The binder covers a surface of strands and loops on a putative gamma-glutamylcyclotransferase from Methylococcus. This surface offers exposed aromatic rings, small hydrophobic side chains, accessible backbone and several charged groups, and the binder, a 67-residue miniprotein, meets it with three helices. All structures and outcomes described here are model predictions, and none comes from experiment.

Target sequence: MRLSCFPRAKSRMDGLSHNFVFIRRTQLQTSLFAYGTLQLPEVMAAVTGRTFAAVPAWLFDHARYRLRHRIYPGLRRETGAVTAGTLFLGLDPQALARLDRFEDGFYTRTGVMVSTVELGCQPAQVYLIPPCSEHLLVYRGWSLDDFIRTHASAYVRRCRRQFR

Starting binder sequence: MSAKENLREVLKKIIEAEESIVKKIKKHLAENIDFDLVDKYIKKYLGDEDKELKEKYEKAKKELKSL

Modelled complex:
């Protein structure tokens, strides 16, 4: 009996072969929870070359802090904390790859659940400071408004130069 | 689920988080919540509804801002 066309294992995904019809394709979309400078549309566009639909969101049990020697923040797991941000929708794999190159190597991208008013609870990717990099945190608040006022114009120009 | 129900859930979770944040005396974390955004949603979606929930939220917000 020949099984060559049933790659296995995967009838579950319809044998992956069925899931290949829609999964490997341009249909794969990811949401990103941004809590720092990426919340600015100009920064997101400078890095990814694209714009994405976005809604406000909150990430519970995580806290945003300043980073040592940086004008952008970090986020860590912290029970009881609450962090507001922006949920960007519909990121394609290329956009994520550009974001992975943009973010400093001390971040880890991971899955979380965020809360939104418009869309309810949503899965998202987020860039965190892992425990091994927590020495980079300065336990003081980081403000998007302060960043916009003092750094954003120069930062956007820098991002555009790096991601032409 | 409706936007009203989603907002009610966010408010309840902020109220719950206030107890933890205040107990830990971590004033910088209150700024991360973005109360102006929450207040804008309350005005947009709740109007005069949910008086008790909104009062609990306002109390939590006052405590968090006083850190």
């Amino acid at each position: 009996m020949r099984l060559s066309c049933f790659p296995r294992a995967k009838s579950r995904m319809d044998g992956l072969s069925h899931n290949f019809v829609f999964i490997r394709r341009t249909q794969l979309q990811t949401s990103l929870f941004a809590y720092g400078t990426l919340q600015l549309p100009e920064v997101m566009a400078a890095v990814t070359g694209r714009t994405f639909a976005a809604v406000p969101a909150w990430l519970f049990d995580h806290a945003r802090y300043r980073l040592r020697h940086r004008i952008y923040p970090g986020l860590r797991r912290e029970t009881g904390a609450v962090t507001a941000g922006t949920l960007f929708l519909g990121l394609d794999p290329q956009a994520l790859a550009r974001l992975d190159r943009f973010e400093d190597g001390f971040y880890t991208r991971t899955g979380v659940m965020v809360s939104t008013v418009e869309l309810g609870c949503q899965p998202a990717q987020v860039y965190l400071i892992p425990p091994c990099s927590e020495h980079l945190l300065v336990y003081r608040g980081w403000s998007l408004d302060d960043f916009i006022r003092t750094h954003a114009s120069a930062y956007v120009r820098r991002c555009r130069r790096q991601f032409r | 689920m409706s936007a009203k129900e989603n907002l009610r859930e966010v408010l309840k979770k902020i109220i719950e988080a206030e107890e933890s944040i205040v107990k830990k005396i971590k004033k910088h974390l209150a700024e991360n919540i973005d109360f102006d955004l929450v207040d804008k949603y309350i005005k947009k979606y709740l109007g005069d509804e949910d008086k008790e929930l909104k009062e609990k939220y306002e109390k939590a917000k006052k405590e968090l801002k006083s850190l």

In the starting complex, the binder's first and third helices lie against target P56, W58, F60 and V117, while its second helix reaches target R64, Y65 and A81. Each variant makes one replacement in the running best, initially the starting design, and is carried forward only if predicted to improve on it.

## Y to W at position 41

This variant should bind the target far less tightly than the running best. Binder Y41, in the third helix, rests against target P56, W58, V117 and E118 and hydrogen-bonds to E118. With tryptophan, no reliable placement of the binder emerges, so its contacts cannot be described. The larger ring, which lacks the hydroxyl, may simply not fit.

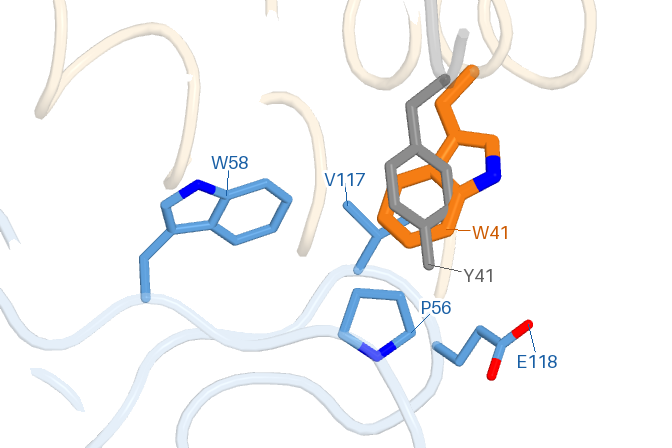
Y to W at position 41 beside target P56, W58, V117 and E118, with the old side chain gray, the new one orange and target residues blue. Throughout, dashed lines are the polar contacts of just the one model drawn; the discussion ignores those that don't recur across predictions.

## L to I at position 29

The isoleucine variant is predicted to be a weaker binder than the running best. In the second helix, leucine lies against target Y65 and A81, whereas isoleucine meets G80, A81 and V82. Binder N32 also loses its packing against target R64 and its hydrogen bond to that residue's backbone. Branching nearer the main chain may shift the helix.

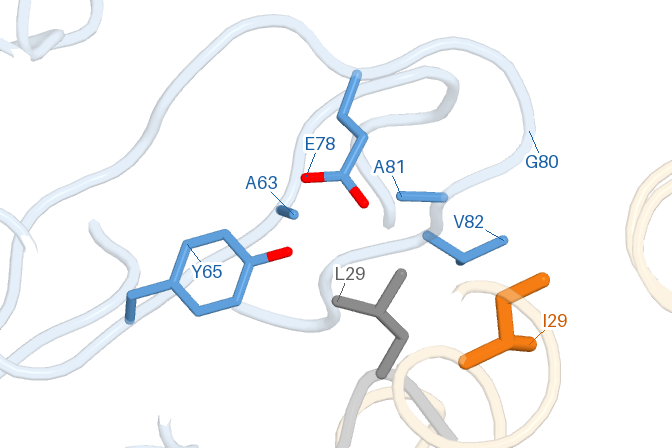
L to I at position 29, with target Y65, G80, A81 and V82.

## N to F at position 32

The likely result is a loss in affinity. Asparagine, in the second helix, hydrogen-bonds to both the side chain and backbone of target R64. Phenylalanine touches target R64 and G141 and keeps the main-chain bond to A84, but its ring cannot replace the amide's hydrogen bonds, which probably accounts for the loss.

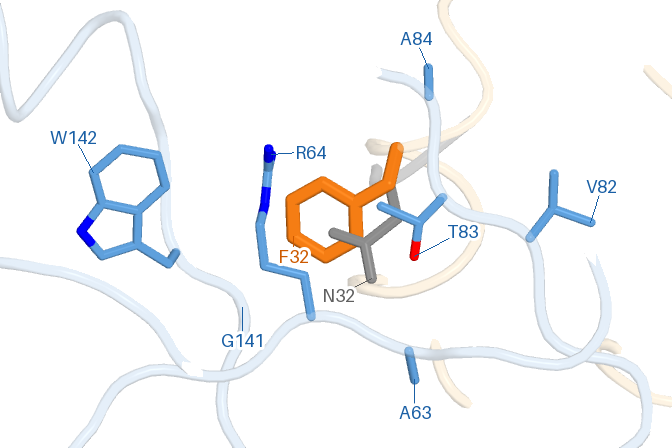
N to F at position 32, with target R64, A84 and G141.

## V to I at position 10

This mutant is expected to bind more avidly than the running best, and it is carried forward. Valine, in the first helix, touches only target W58. Isoleucine keeps that contact and reaches S115, T116 and V117, while binder A3 comes to rest on target V117. The extra carbon appears to fill space between the ring and the neighbouring segment.

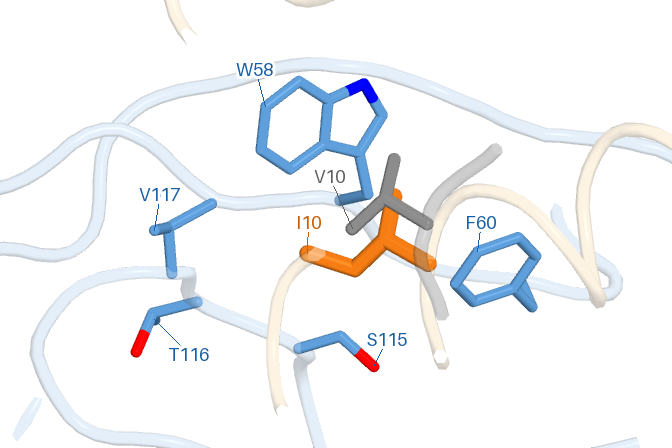
V to I at position 10, with target W58, S115, T116 and V117.

## L to M at position 37

In the predictions, methionine outperforms the running best, and it joins I10 in the design. Both side chains lie against target P56 and W58 from the third helix, so the contacts alone do not explain the gain. A flexible, sulfur-containing chain may follow the tryptophan ring more closely.

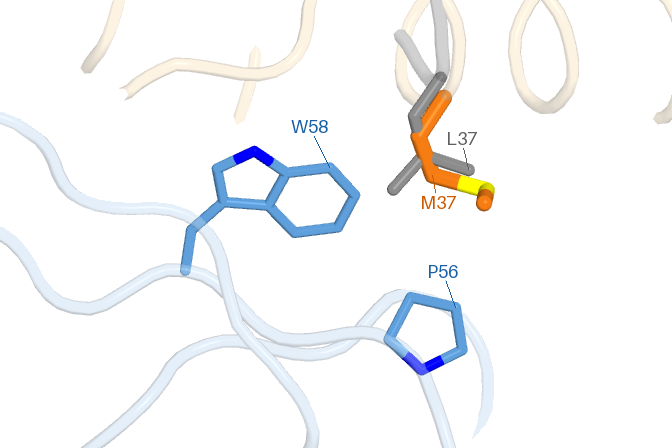
L to M at position 37, with target P56 and W58.

## Y to V at position 41

This replacement weakens predicted binding. Valine keeps the contact with target V117 but gives up tyrosine's packing on P56, W58 and E118 and its hydrogen bond to E118. It seems too short to span the site, and a new salt bridge between binder K24 and target E78 does not compensate.

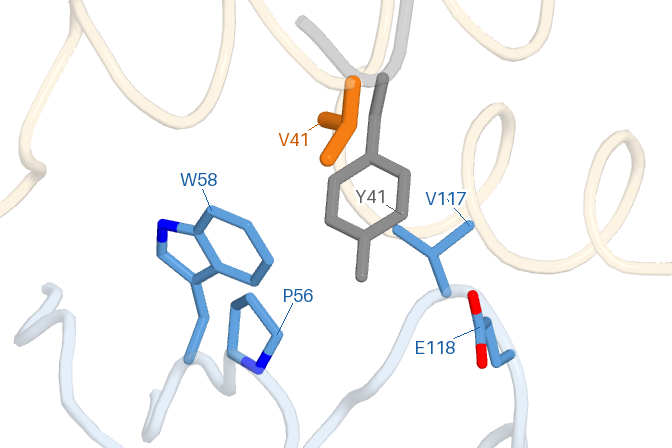
Y to V at position 41, with target P56, W58, V117 and E118.

## S to T at position 20

The threonine variant should bind much less tightly than the running best. Both residues sit in the first helix against target G80, and the contacts leave the large loss unexplained. Possibly the added methyl group crowds a close approach to the glycine, or threonine suits the helix less well.

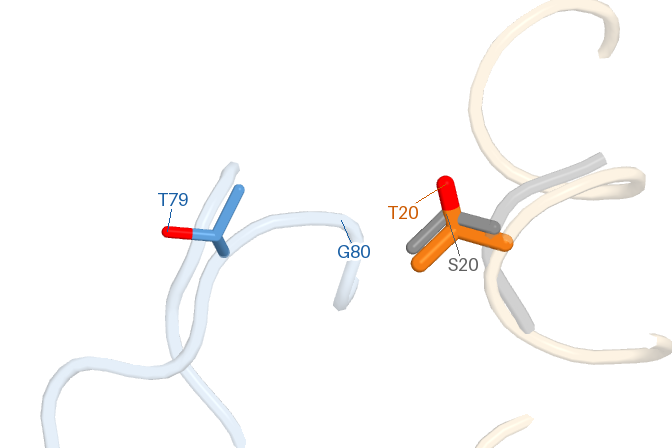
S to T at position 20, with target T79 and G80.

## Y to M at position 41

The model makes this a weaker binder than the running best. Methionine reaches target P56 and V117 but loses tyrosine's contacts with W58 and E118, including the hydrogen bond. Taken with tryptophan and valine, this suggests that the site needs tyrosine's particular shape and hydroxyl, and that hydrophobic character alone is insufficient.

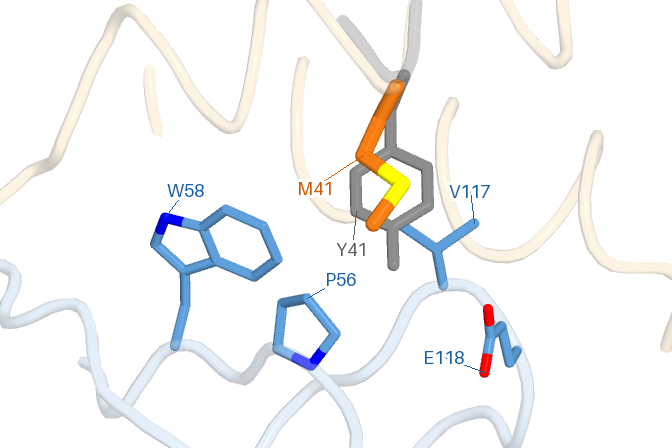
Y to M at position 41, with target P56, W58, V117 and E118.

## I to G at position 25

The expectation here is a large gain in affinity, and the running best now carries I10, G25 and M37. Neither residue makes lasting contact with the target from this loop, although binder K24 gains a salt bridge to target E78. Glycine tolerates backbone angles that isoleucine cannot, so it may ease the turn between the first two helices.

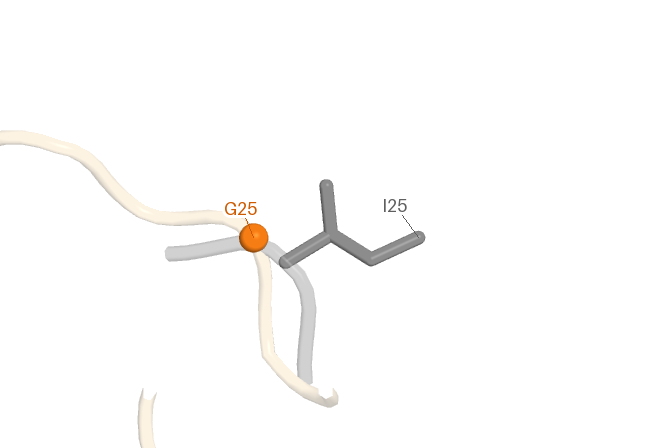
I to G at position 25, with no target residue close enough to be drawn.

## D to G at position 34

This mutant should bind much as the running best does, so aspartate stays. Either residue only grazes target A84 from the loop before the third helix. Binder I14 loses contact with target F60, and binder S20 with target G80, at no evident cost. Glycine is thus no general remedy for loops.

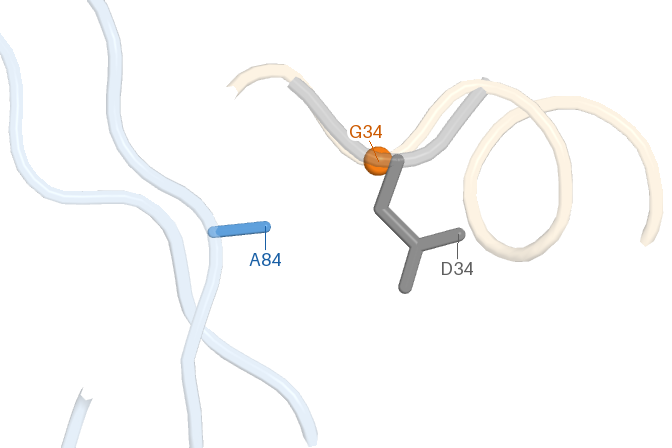
D to G at position 34, with target A84.

## I to E at position 21

Glutamate is computed to underperform the running best. Isoleucine, in the first helix, rests on target A81, whereas glutamate meets G80 and brings a negative charge close to E78. Binder K24 loses its salt bridge and binder S20 its contact with target G80. Charge repulsion plausibly outweighs the packing that binder L29 gains on target A81 and V82.

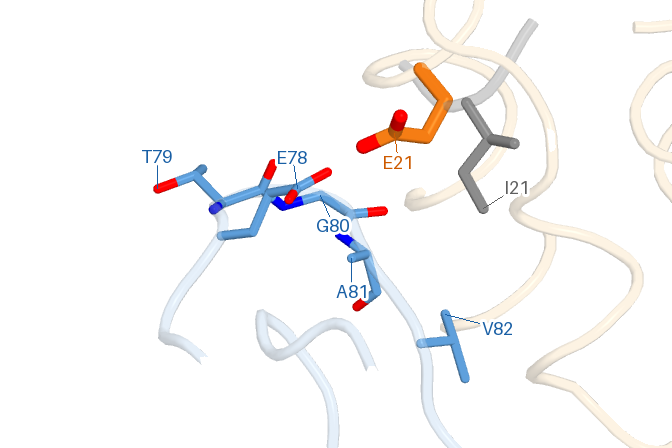
I to E at position 21, with target E78, G80 and A81.

## K to M at position 26

This replacement leaves predicted binding essentially unchanged and is not retained. The loop lysine sits near the like charge of target R76, while methionine removes that pairing and only brushes target Y65 and E78. The repulsion is probably mild, as is common for flexible charges exposed to water.

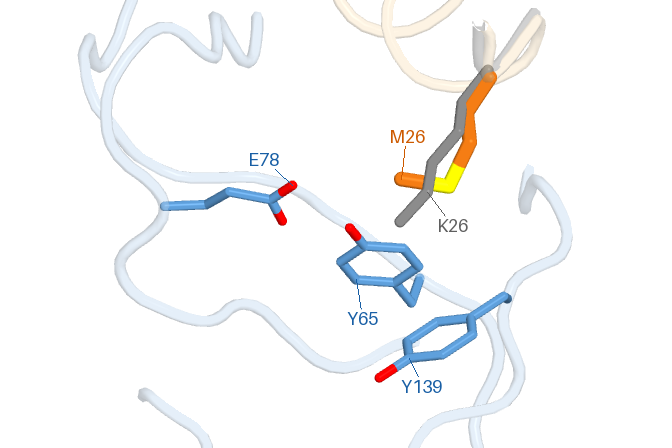
K to M at position 26, with target Y65, E78 and Y139.

## I to M at position 10

The methionine variant should bind about as well as the running best, which keeps isoleucine. Methionine retains target W58, S115 and V117 and exchanges T116 for F60. The site seems to accept either hydrophobic shape, both of which reach further than the original valine.

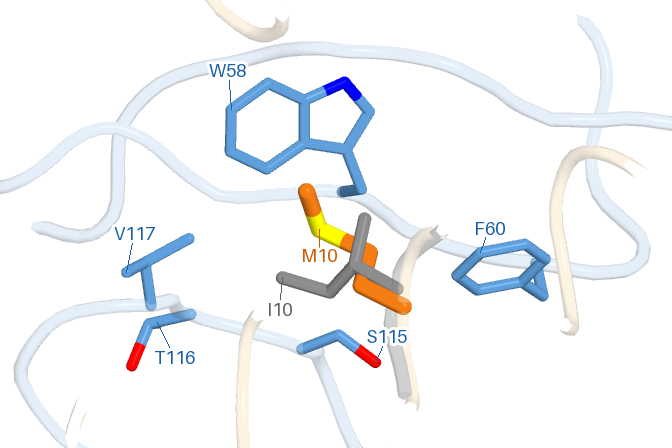
I to M at position 10, with target W58, F60, S115, T116 and V117.

## A to W at position 3

This variant is predicted to be comparable to the running best, and alanine remains. Near the start of the first helix, both residues touch only target V117. The large ring finds no further partner, so most of its surface presumably faces solvent.

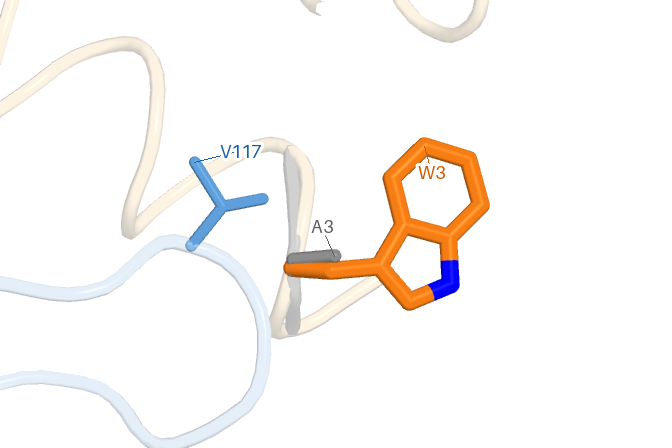
A to W at position 3, with target V117.

## A to L at position 17

There is probably no real difference in predicted affinity, and leucine is not adopted. Alanine, in the first helix, barely reaches target G80 and V82, whereas leucine packs against both and against F60. However, binder I10 loses contact with target V117, binder I14 with target F60, and binder N32 its packing on target R64. The gains and losses appear to cancel.

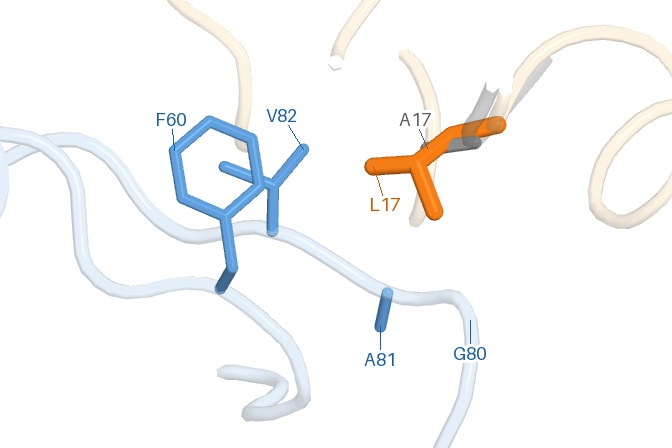
A to L at position 17, with target F60, G80 and V82.

## Y to W at position 45

This mutant is expected to bind just as the running best does, so tyrosine stays. Tyrosine lies against target V117 from the third helix, and tryptophan only skims it. That the contact can fade without penalty suggests a peripheral role, in contrast to binder Y41 one turn away.

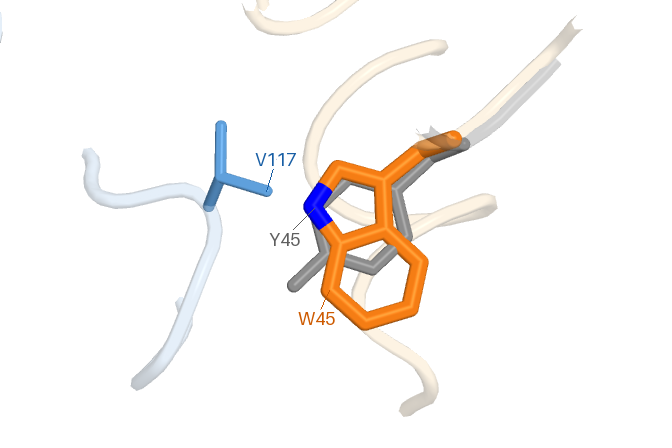
Y to W at position 45, with target V117.

## K to V at position 24

Valine matches the running best in the predictions and is not carried forward. Lysine, at the end of the first helix, forms a salt bridge with target E78 and a hydrogen bond to the backbone of T79, while valine makes no persistent contact. These polar interactions evidently contribute little, so the salt bridge is unlikely to explain the gain from G25.

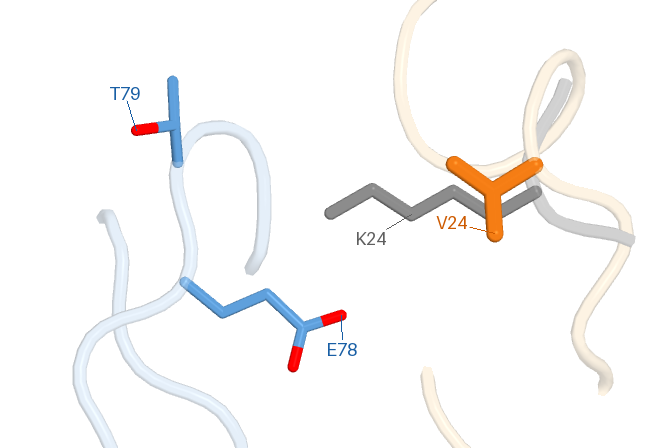
K to V at position 24, with target E78 and T79.

## V to P at position 38

This replacement is predicted to weaken binding. Both residues touch target W58, but with proline, binder S20 leaves target G80, binder K24 loses its salt bridge, and binder K26 moves away from target R76. Proline lacks an amide hydrogen and restricts the backbone, so it may distort the third helix and shift distant parts of the interface.

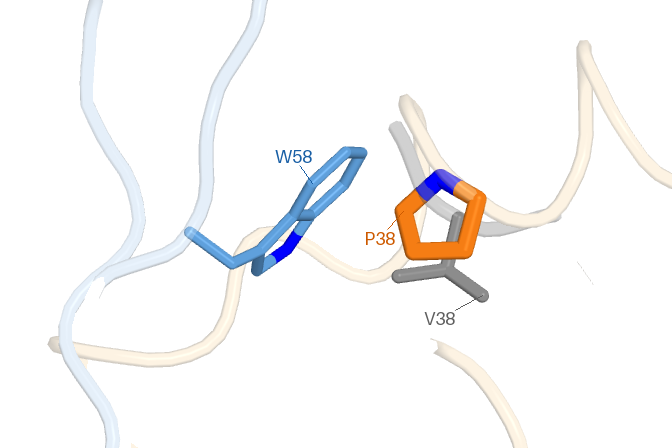
V to P at position 38, with target W58.

## K to R at position 24

The arginine variant should bind as well as the running best, which retains lysine. Arginine reproduces both the salt bridge to target E78 and the hydrogen bond to the backbone of T79. Together with the valine result, this points to a tolerant position.

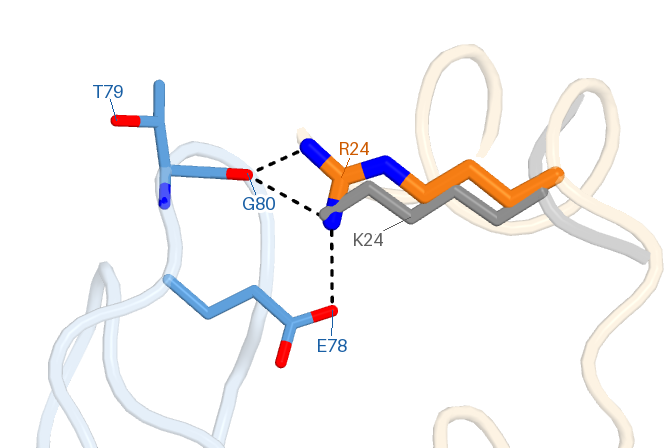
K to R at position 24, with target E78, T79 and G80.

## What the predictions favor

The best design overall carries V to I at position 10, I to G at position 25 and L to M at position 37. It has a confidently modelled interface and is predicted to bind far better than the starting design.

Final binder sequence: MSAKENLREILKKIIEAEESIVKKGKKHLAENIDFDMVDKYIKKYLGDEDKELKEKYEKAKKELKSL

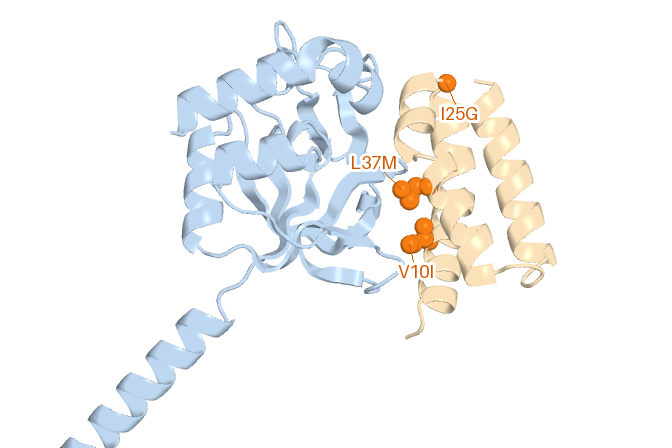
The whole final complex, with the target pale blue, the binder pale orange and the side chains that differ from the start as orange spheres.

The predictions favor close hydrophobic packing around target P56, W58 and V117. On the binder, this means isoleucine or methionine at position 10, methionine over leucine at 37, and tyrosine at 41, where the hydroxyl reaches target E118. Toward the other side of the site, they favor asparagine at binder position 32 for hydrogen bonding to target R64, leucine over isoleucine at 29, serine at 20 against target G80, and isoleucine at 21 against target A81. Glycine is strongly preferred to isoleucine at binder position 25, probably for the shape of the loop.

Binder positions 3, 17, 24, 26, 34 and 45 accept the replacements tried without predicted benefit. The changes to avoid are tryptophan, valine or methionine at 41, threonine at 20, an aromatic ring in place of the amide at 32, proline at 38, and a negative charge at 21 beside target E78.